# A nanobody at the hydrophobic surface of a PilZ domain

A proline stood out in the binding site of this PilZ domain-containing protein, presenting its nonpolar ring from a loop rich in hydrophobic side chains. A nanobody modelled against this surface was edited in successive variants, each compared with the best design so far, called the parent sequence. All structures and binding outcomes were computer predictions, not measurements.

Target sequence: MDNQRQYPRTPLKCRIRISHPLFGELMAQTRDLSDTGVYVKHPDLTQLPTGSVVTGQVQDLPIDAPILQMEVVRVDAEGVGLRFLSEA

Starting nanobody: QVQLQESGGGLVQAGGSLRLSCAASGSTFGVIMYGWYRQAPGKEREFVAAIALNVARKYRDSVKGRFTISRDNAKNTVYLQMNSLKPEDTAVYYCAAYKYEDGRFVEYWGQGTQVTVSS

Predicted structure:
């Protein structure tokens, strides 16, 4: 995280749809957010190895949100830490 | 609690470029998405572009490939680079921010900046 101007992690409990070939799509909840990533809670995410790439879409916005590309960088008992990837 | 100030509008000939800025201030932690919208006289406000979580971008089809949304986190500023401008891009451009508060998203809006594209 060396070149990032990070803020503390912000608690954020919003809904996010996560997609991966292993499970298709699932609806999960964020726990916290930083400038570089998000922690997402869901028991079926914990089966993903680190390095897995998922897509995400934040829910409940007034428009369909842009699609996120993210990499699993940490797996724990409740969910995964995801790093945002630069995508086109 | 989030204040947005647009700048960078003006008069430009068709084919030209402009860069709009939206400076965000106040309690900006928890803002998930920033957007640009536009409204021409006698028309409804319409979506132009959005950036979510600083990385994911979405565009109205008619501007895709011509407009680019970006964010400078250090300056807390969102940009809209508008290239290959057409007269139909003439409008007041508004910046919006979407912050998660009390279990829902709240919209914050700037005052707008005029873009006029002449033939």
């Amino acid at each position: 995280m060396d070149n990032q101007r990070q803020y503390p992690r912000t608690p954020l409990k919003c809904r996010i749809r996560i997609s991966h070939p292993l499970f298709g799509e699932l609806m999960a909840q964020t726990r916290d957010l930083s400038d570089t990533g998000v922690y997402v809670k869901h028991p079926d995410l914990t089966q993903l190895p680190t390095g897995s790439v998922v897509t995400g879409q934040v829910q409940d916005l007034p428009i369909d949100a842009p699609i996120l590309q993210m990499e699993v960088v940490r797996v724990d008992a409740e969910g995964v830490g995801l790093r945002f990837l630069s995508e086109a | 609690q989030v204040q947005l100030q647009e700048s960078g509008g003006g008069l430009v000939q068709a084919g030209g470029s402009l860069r709009l800025s939206c400076a965000a201030s106040g309690s900006t932690f928890g803002v998930i998405m920033y957007g640009w919208y536009r409204q021409a006289p006698g028309k409804e406000r319409e979506f132009v572009a959005a950036i979510a979580l600083n990385v994911a971008r979405k565009y109205r089809d008619s501007v895709k490939g011509r407009f680019t949304i970006s964010r400078d986190n250090a300056k807390n500023t969102v940009y809209l680079q508008m290239n290959s401008l057409k007269p139909e891009d003439t409008a007041v451009y508004y910046c919006a921010a979407y912050k998660y508060e009390d279990g829902r998203f709240v919209e914050y809006w700037g005052q707008g900046t005029q873009v006029t594209v002449s033939s």

Numbering is sequential along each chain and follows no antibody scheme. The proline, target P66, lay against A52, A56 and K58 in CDR2, the second of the nanobody's three binding loops. CDR2 also reached target L33, L68 and F84, while CDR1 and CDR3 shared the surface around target L12, V58 and L61.

## 1. A56F+F105H

With A56F in CDR2 and F105H in CDR3, the modelled interaction got weaker. Binder F56 kept the alanine's contacts with target P66 and L68 and added F84. However, binder F105 had rested against target V58, D60 and L61, whereas the more polar histidine only grazed P62, and the nanobody shifted. Lost hydrophobic cover may have outweighed the new contact.

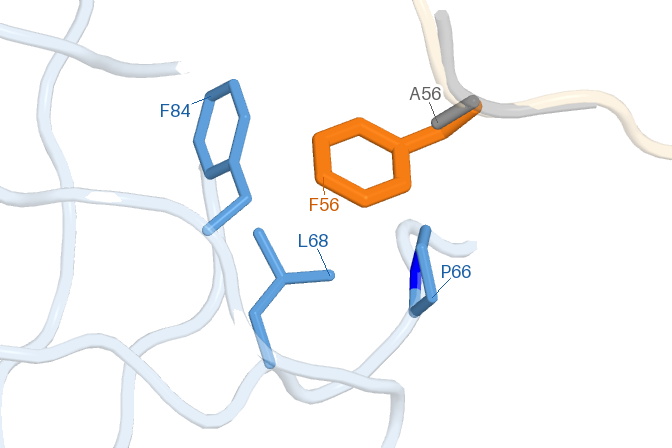
A56F beside target P66, L68 and F84, with the old binder laid onto the new pose, the old side chain gray, the new one orange and target residues blue. In every panel, a dashed line is a polar contact in that particular model; the text counts only contacts that most of the models share.

## 2. F29M+A56F

Pairing F29M in CDR1 with A56F left the variant far behind in the prediction. Binder residue 29 only brushed target T10 in either form. The new ring at 56 extended to target F84 and E87, but the binder moved, separating its L53 from target L68 and its K58 from P66. The ring may have made room at its neighbours' expense.

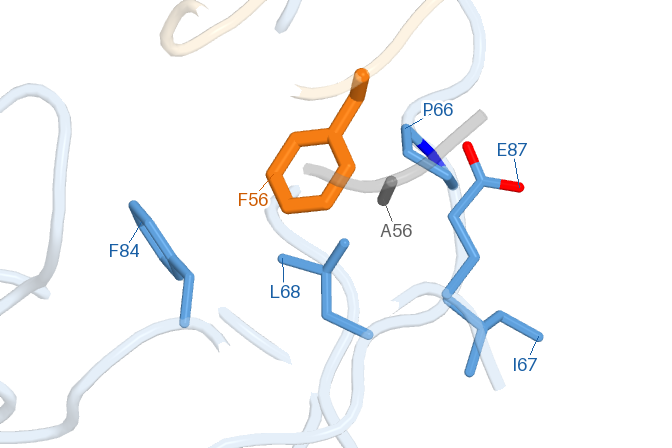
A56F among target P66, I67, L68, F84 and E87.

## 3. A52V+A56V

The CDR2 edits A52V+A56V weakened the modelled interaction. Binder V56 touched the same residues as alanine had, while V52 exchanged target P66 for V58 and L61. In CDR3, Y98 lost target L61 and F105 lost V58, suggesting that the branched valine competed for surface that was already covered.

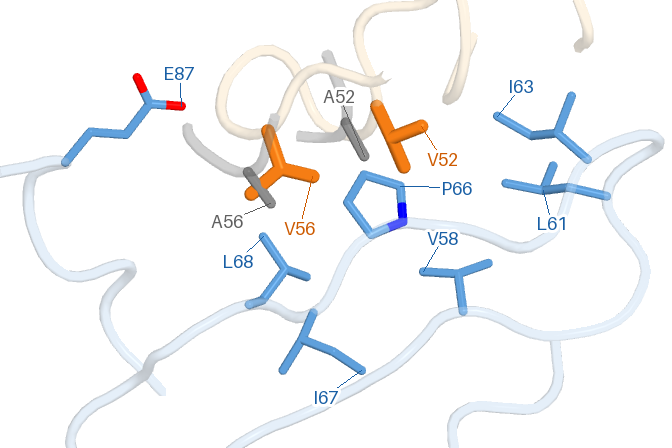
A52V and A56V near target V58, L61, P66 and L68.

## 4. I32V+A56F

I32V in CDR1, combined with A56F, came out far behind in the prediction. Binder I32 had touched target L12 and V58, and valine offered a shorter reach. The variant could not be placed reliably on the target, so contacts could not show which edit was responsible.

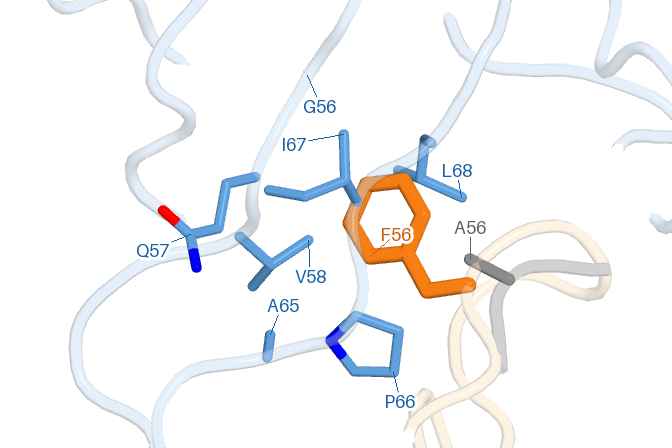
A56F near target A65, P66, I67 and L68, with the variant laid onto the earlier design's pose.

## 5. L53Y+F105L

After L53Y in CDR2 and F105L in CDR3, the modelled interaction was much weaker. Binder Y53 still met target L33, L68 and F84, but brought bulk and a hydroxyl to a nonpolar patch. The smaller L105 kept target L61 while losing V58 and D60, and binder Y98 also left L61. Either a mismatched tyrosine or thinner CDR3 packing could have contributed.

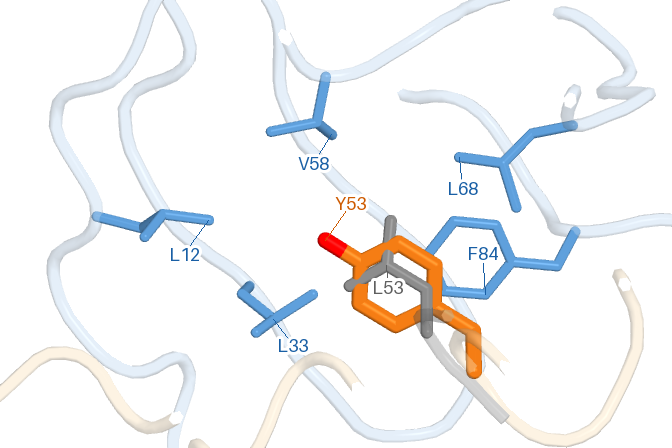
L53Y with target L12, L33, V58, L68 and F84.

## 6. V31I+Y98F

V31I in CDR1 and Y98F in CDR3 left the prediction essentially unchanged, and the starting design remained the parent sequence. Binder residue 31 made no lasting contact in either form. F98 lay against target L61 and P62 as tyrosine had, suggesting that the ring mattered more than its hydroxyl.

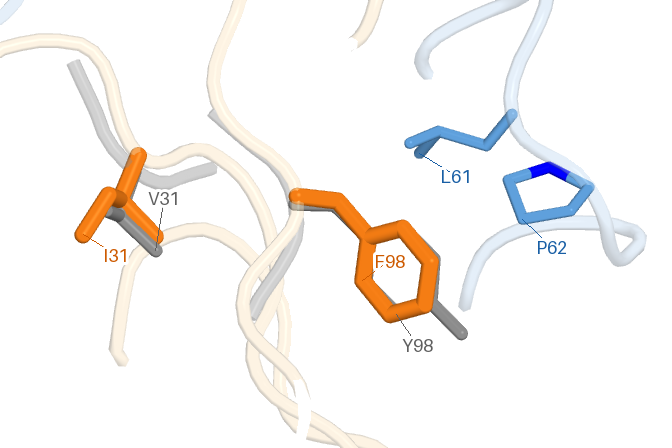
V31I and Y98F, shown with target L61 and P62.

## 7. G30L+I32L

With G30L+I32L, both in CDR1, the modelled interaction got stronger, and both edits were carried forward. Where glycine had made no stable contact, binder L30 reached target Y7 and T10. Residue 32 traded target L12 and V58 for L33. Elsewhere, binder M33, Y37 and A50 gained target A65, I63 and P66, respectively, although Y100 lost C14. Covering fresh surface with leucine was a plausible benefit, but the edits were not tested separately.

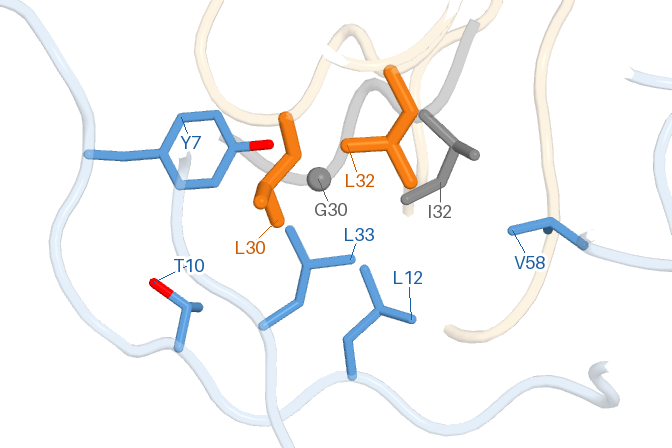
G30L and I32L with target Y7, T10, L12, L33 and V58.

## 8. A52S+R57K

The prediction put the CDR2 pair A52S+R57K far behind the new parent sequence. Binder R57 had formed a salt bridge and a backbone hydrogen bond with target E87. Lysine kept the positive charge but made neither, merely skimming target P66. Binder S52 stayed on that proline, placing a hydroxyl near a nonpolar ring. Both changes may have been costly.

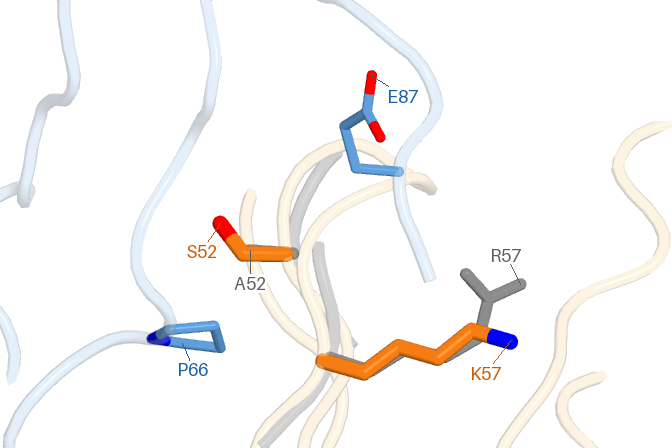
A52S and R57K beside target P66 and E87.

## 9. L32F+L53V

L32F+L53V, spanning CDR1 and CDR2, gave a weaker modelled interaction. Binder F32 left target L33 for V58 and L61, while the shortened V53 lost target L33 and L68 and retained only F84. Neither position now covered target L33, a possible reason for the decline.

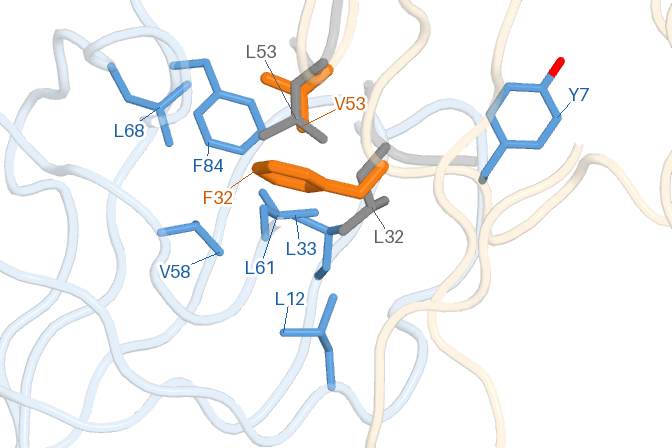
L32F and L53V among target L33, V58, L61, L68 and F84.

## 10. F29S+L32I

The CDR1 variant F29S+L32I came out ahead in the prediction and became the parent sequence. Serine gave up the contacts that binder F29 had by then made with target Y7, P8 and T10. The restored I32 returned from target L33 to L12 and V58, while binder L30 gained L12 and Y100 regained C14. Better packing around target L12 may have compensated for the missing ring.

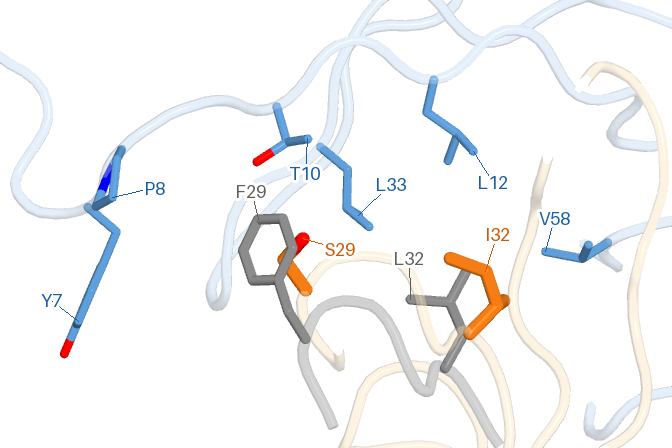
F29S and L32I with target Y7, P8, T10, L12, L33 and V58.

## 11. I32D+Y100W

The modelled interaction became much weaker with I32D in CDR1 and Y100W in CDR3. No dependable arrangement of the complex emerged. In the parent sequence, I32 faced the nonpolar target L12 and V58, an unpromising place for a charge, and Y100 hydrogen-bonded to the backbone of target K13. Either edit could have disturbed the fit.

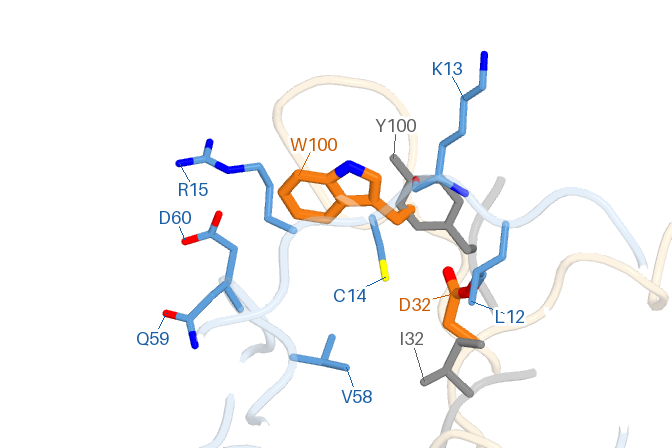
I32D and Y100W near target L12, K13, C14 and V58.

## 12. V55F+Y100W

Combining V55F in CDR2 with Y100W put the variant far behind in the prediction. Binder F55 touched target F84, as valine had. W100 still lay along target L12, K13 and C14, but the hydrogen bond to the K13 backbone disappeared. That pointed to a role for the tyrosine, although a cost from extra bulk at 55 could not be excluded.

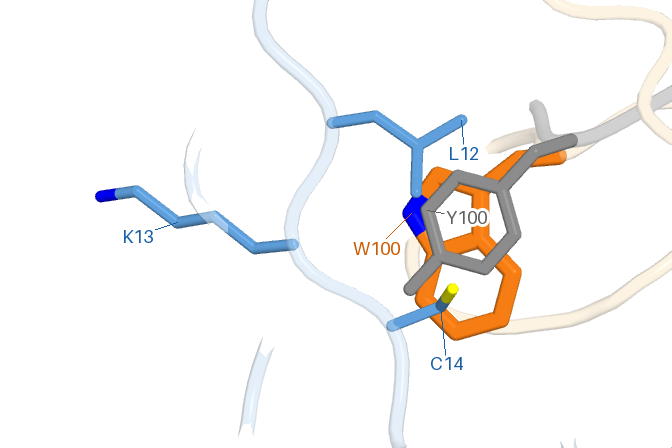
Y100W against target L12, K13 and C14.

## 13. A56V+F105L

A56V+F105L greatly weakened the modelled interaction. The edits enlarged the binder side chain facing target P66 and L68 and removed the ring covering target V58, D60 and L61. Both had appeared in earlier losing variants, but here the binder's placement was too uncertain for contacts to explain the result.

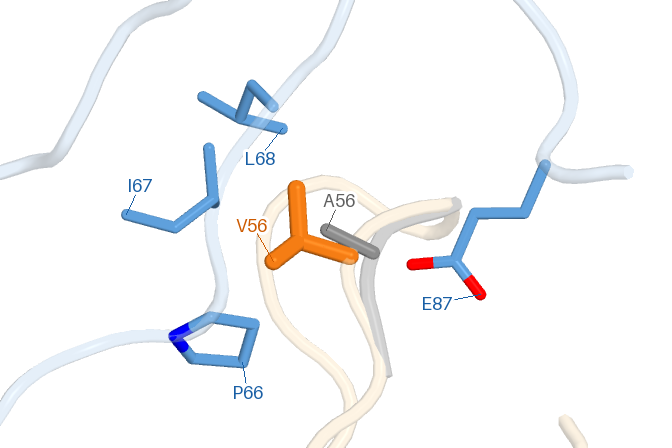
A56V near target P66, I67, L68 and E87, with the variant superimposed on the earlier design's pose.

## 14. A50W+A56Y

With A50W+A56Y in CDR2, the design fell far behind in the prediction. Both alanines had touched target P66, and A56 also met L68. Large aromatic rings may not have fitted so close to the proline, though no trustworthy structure was available to confirm crowding.

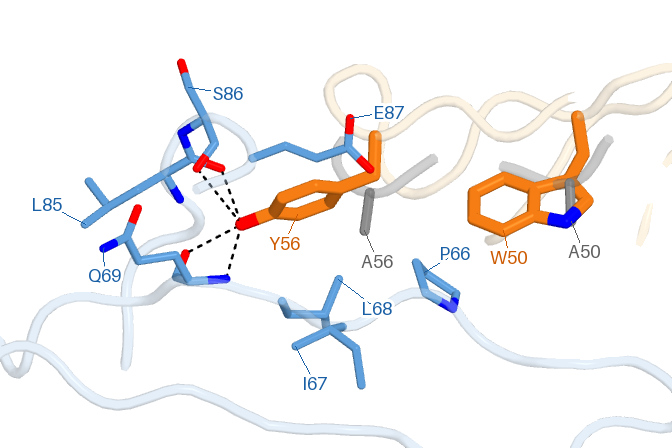
A50W and A56Y near target P66, I67, L68 and E87.

## 15. K58N+Y98F

K58N in CDR2, together with Y98F, made the modelled interaction much weaker. Binder N58 remained against target P66 but lost the longer lysine's hydrogen bond to the backbone of target D64. F98 preserved its contacts with target L61 and P62. Because Y98F had been tolerated in variant 6, K58N was the likelier cause.

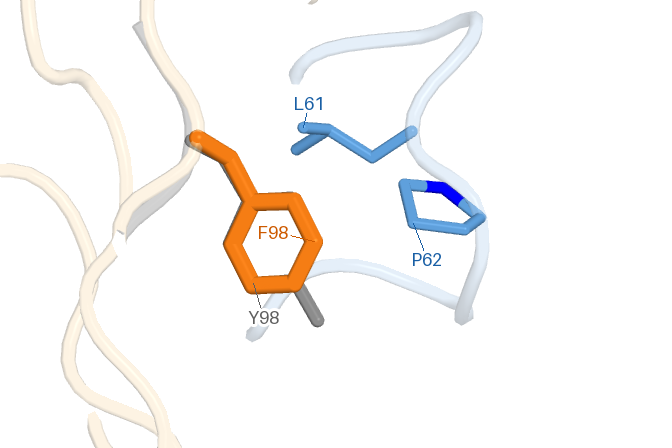
Y98F beside target L61 and P62.

## 16. M33F+R57K

The variant carrying M33F in CDR1 and R57K in CDR2 finished far behind in the prediction. Binder F33 gained target V58 and P66 and lost I63, while neighbouring I32 left target L12 and V58. K57 kept the backbone hydrogen bond to target E87 but not the salt bridge. That bridge was missing from both R57K variants, which suggested that it mattered, though the rigid ring at 33 may have contributed too.

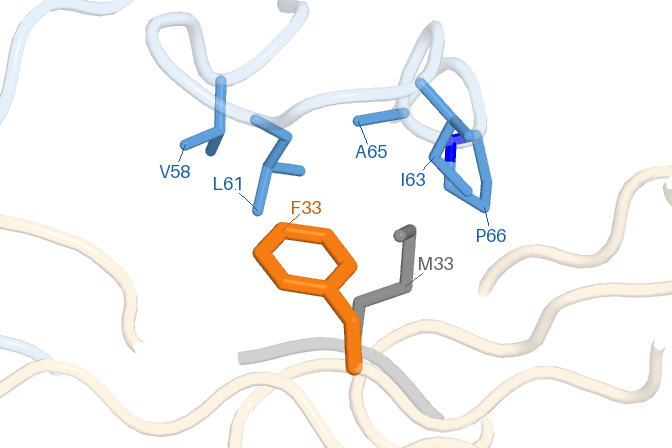
M33F among target V58, L61, I63, A65 and P66.

## 17. A52L+D102G

A52L in CDR2 and D102G in CDR3 came out about level in the prediction, so the parent sequence was retained. Binder L52 kept target P66 and extended to L68, and F105 gained target C14. Perhaps offsetting this, binder L30 and I32 lost target L12, and I32 also lost V58. Residue 102 had no persistent contact before or after.

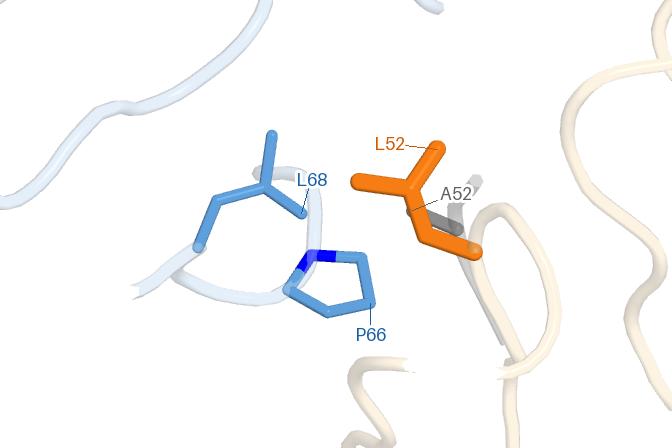
A52L beside target P66 and L68.

## 18. S29F+A52L

With S29F in CDR1 and A52L, the modelled interaction grew stronger, and both edits were kept. Binder L52 again spanned target P66 and L68, with the same gains and losses elsewhere as in variant 17. The restored F29 met target Y7 and T10, which serine had not engaged. The ring plausibly made the difference between these variants, although this one also retained D102.

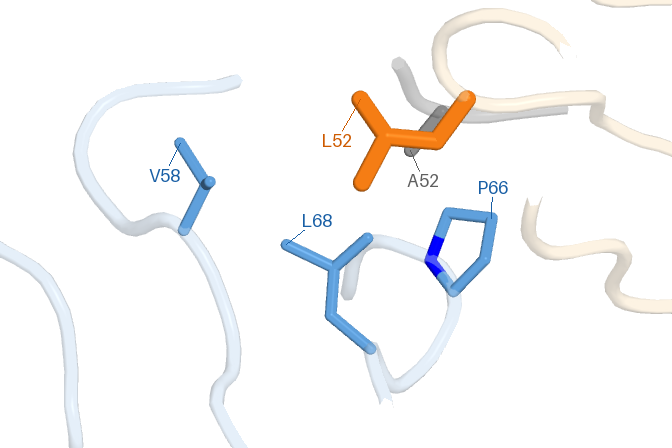
A52L with target V58, P66 and L68.

## The resulting design

Variant 18 was the best overall, with a confidently modelled interface and a predicted interaction far stronger than at the start. Because F29 and I32 had been restored, its only net edits were G30L+A52L.

Final nanobody: QVQLQESGGGLVQAGGSLRLSCAASGSTFLVIMYGWYRQAPGKEREFVAAILLNVARKYRDSVKGRFTISRDNAKNTVYLQMNSLKPEDTAVYYCAAYKYEDGRFVEYWGQGTQVTVSS

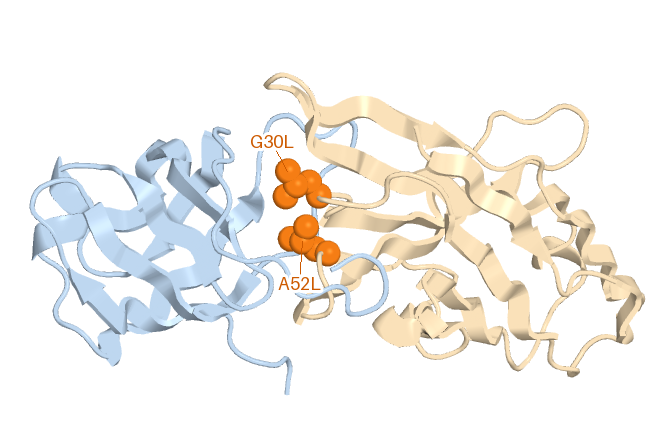
The whole final complex, with the target pale blue, the binder pale orange and side chains that differ from the start as orange spheres.

## What the target wants from a binder

The predictions favored broad hydrophobic coverage by side chains of suitable size. In CDR1, this meant aromatic F29 and aliphatic L30 at the target's Y7 and T10 patch, and flexible M33 against target L61, I63 and A65. In CDR2, leucine at 52 spanned target P66 and L68, leucine at 53 met target L33 and F84, and positions 50, 55 and 56 stayed small. Aromatic rings at binder 98 and 105 covered the surface around target L61, with framework Y37 and F47 on target I63.

They also favored keeping specific polar links: binder R57 to target E87, K58 to the backbone of target D64, and Y100 to the backbone of target K13. Even lysine for arginine and tryptophan for tyrosine failed to reproduce these in full.

The changes to avoid, on these predictions, were breaking those links, enlarging binder A50 or A56, replacing L53 or F105, and putting a charge at 32. Every variant carried paired edits, so each preference remained an inference, best supported where it recurred with different partners, as at binder positions 56 and 105.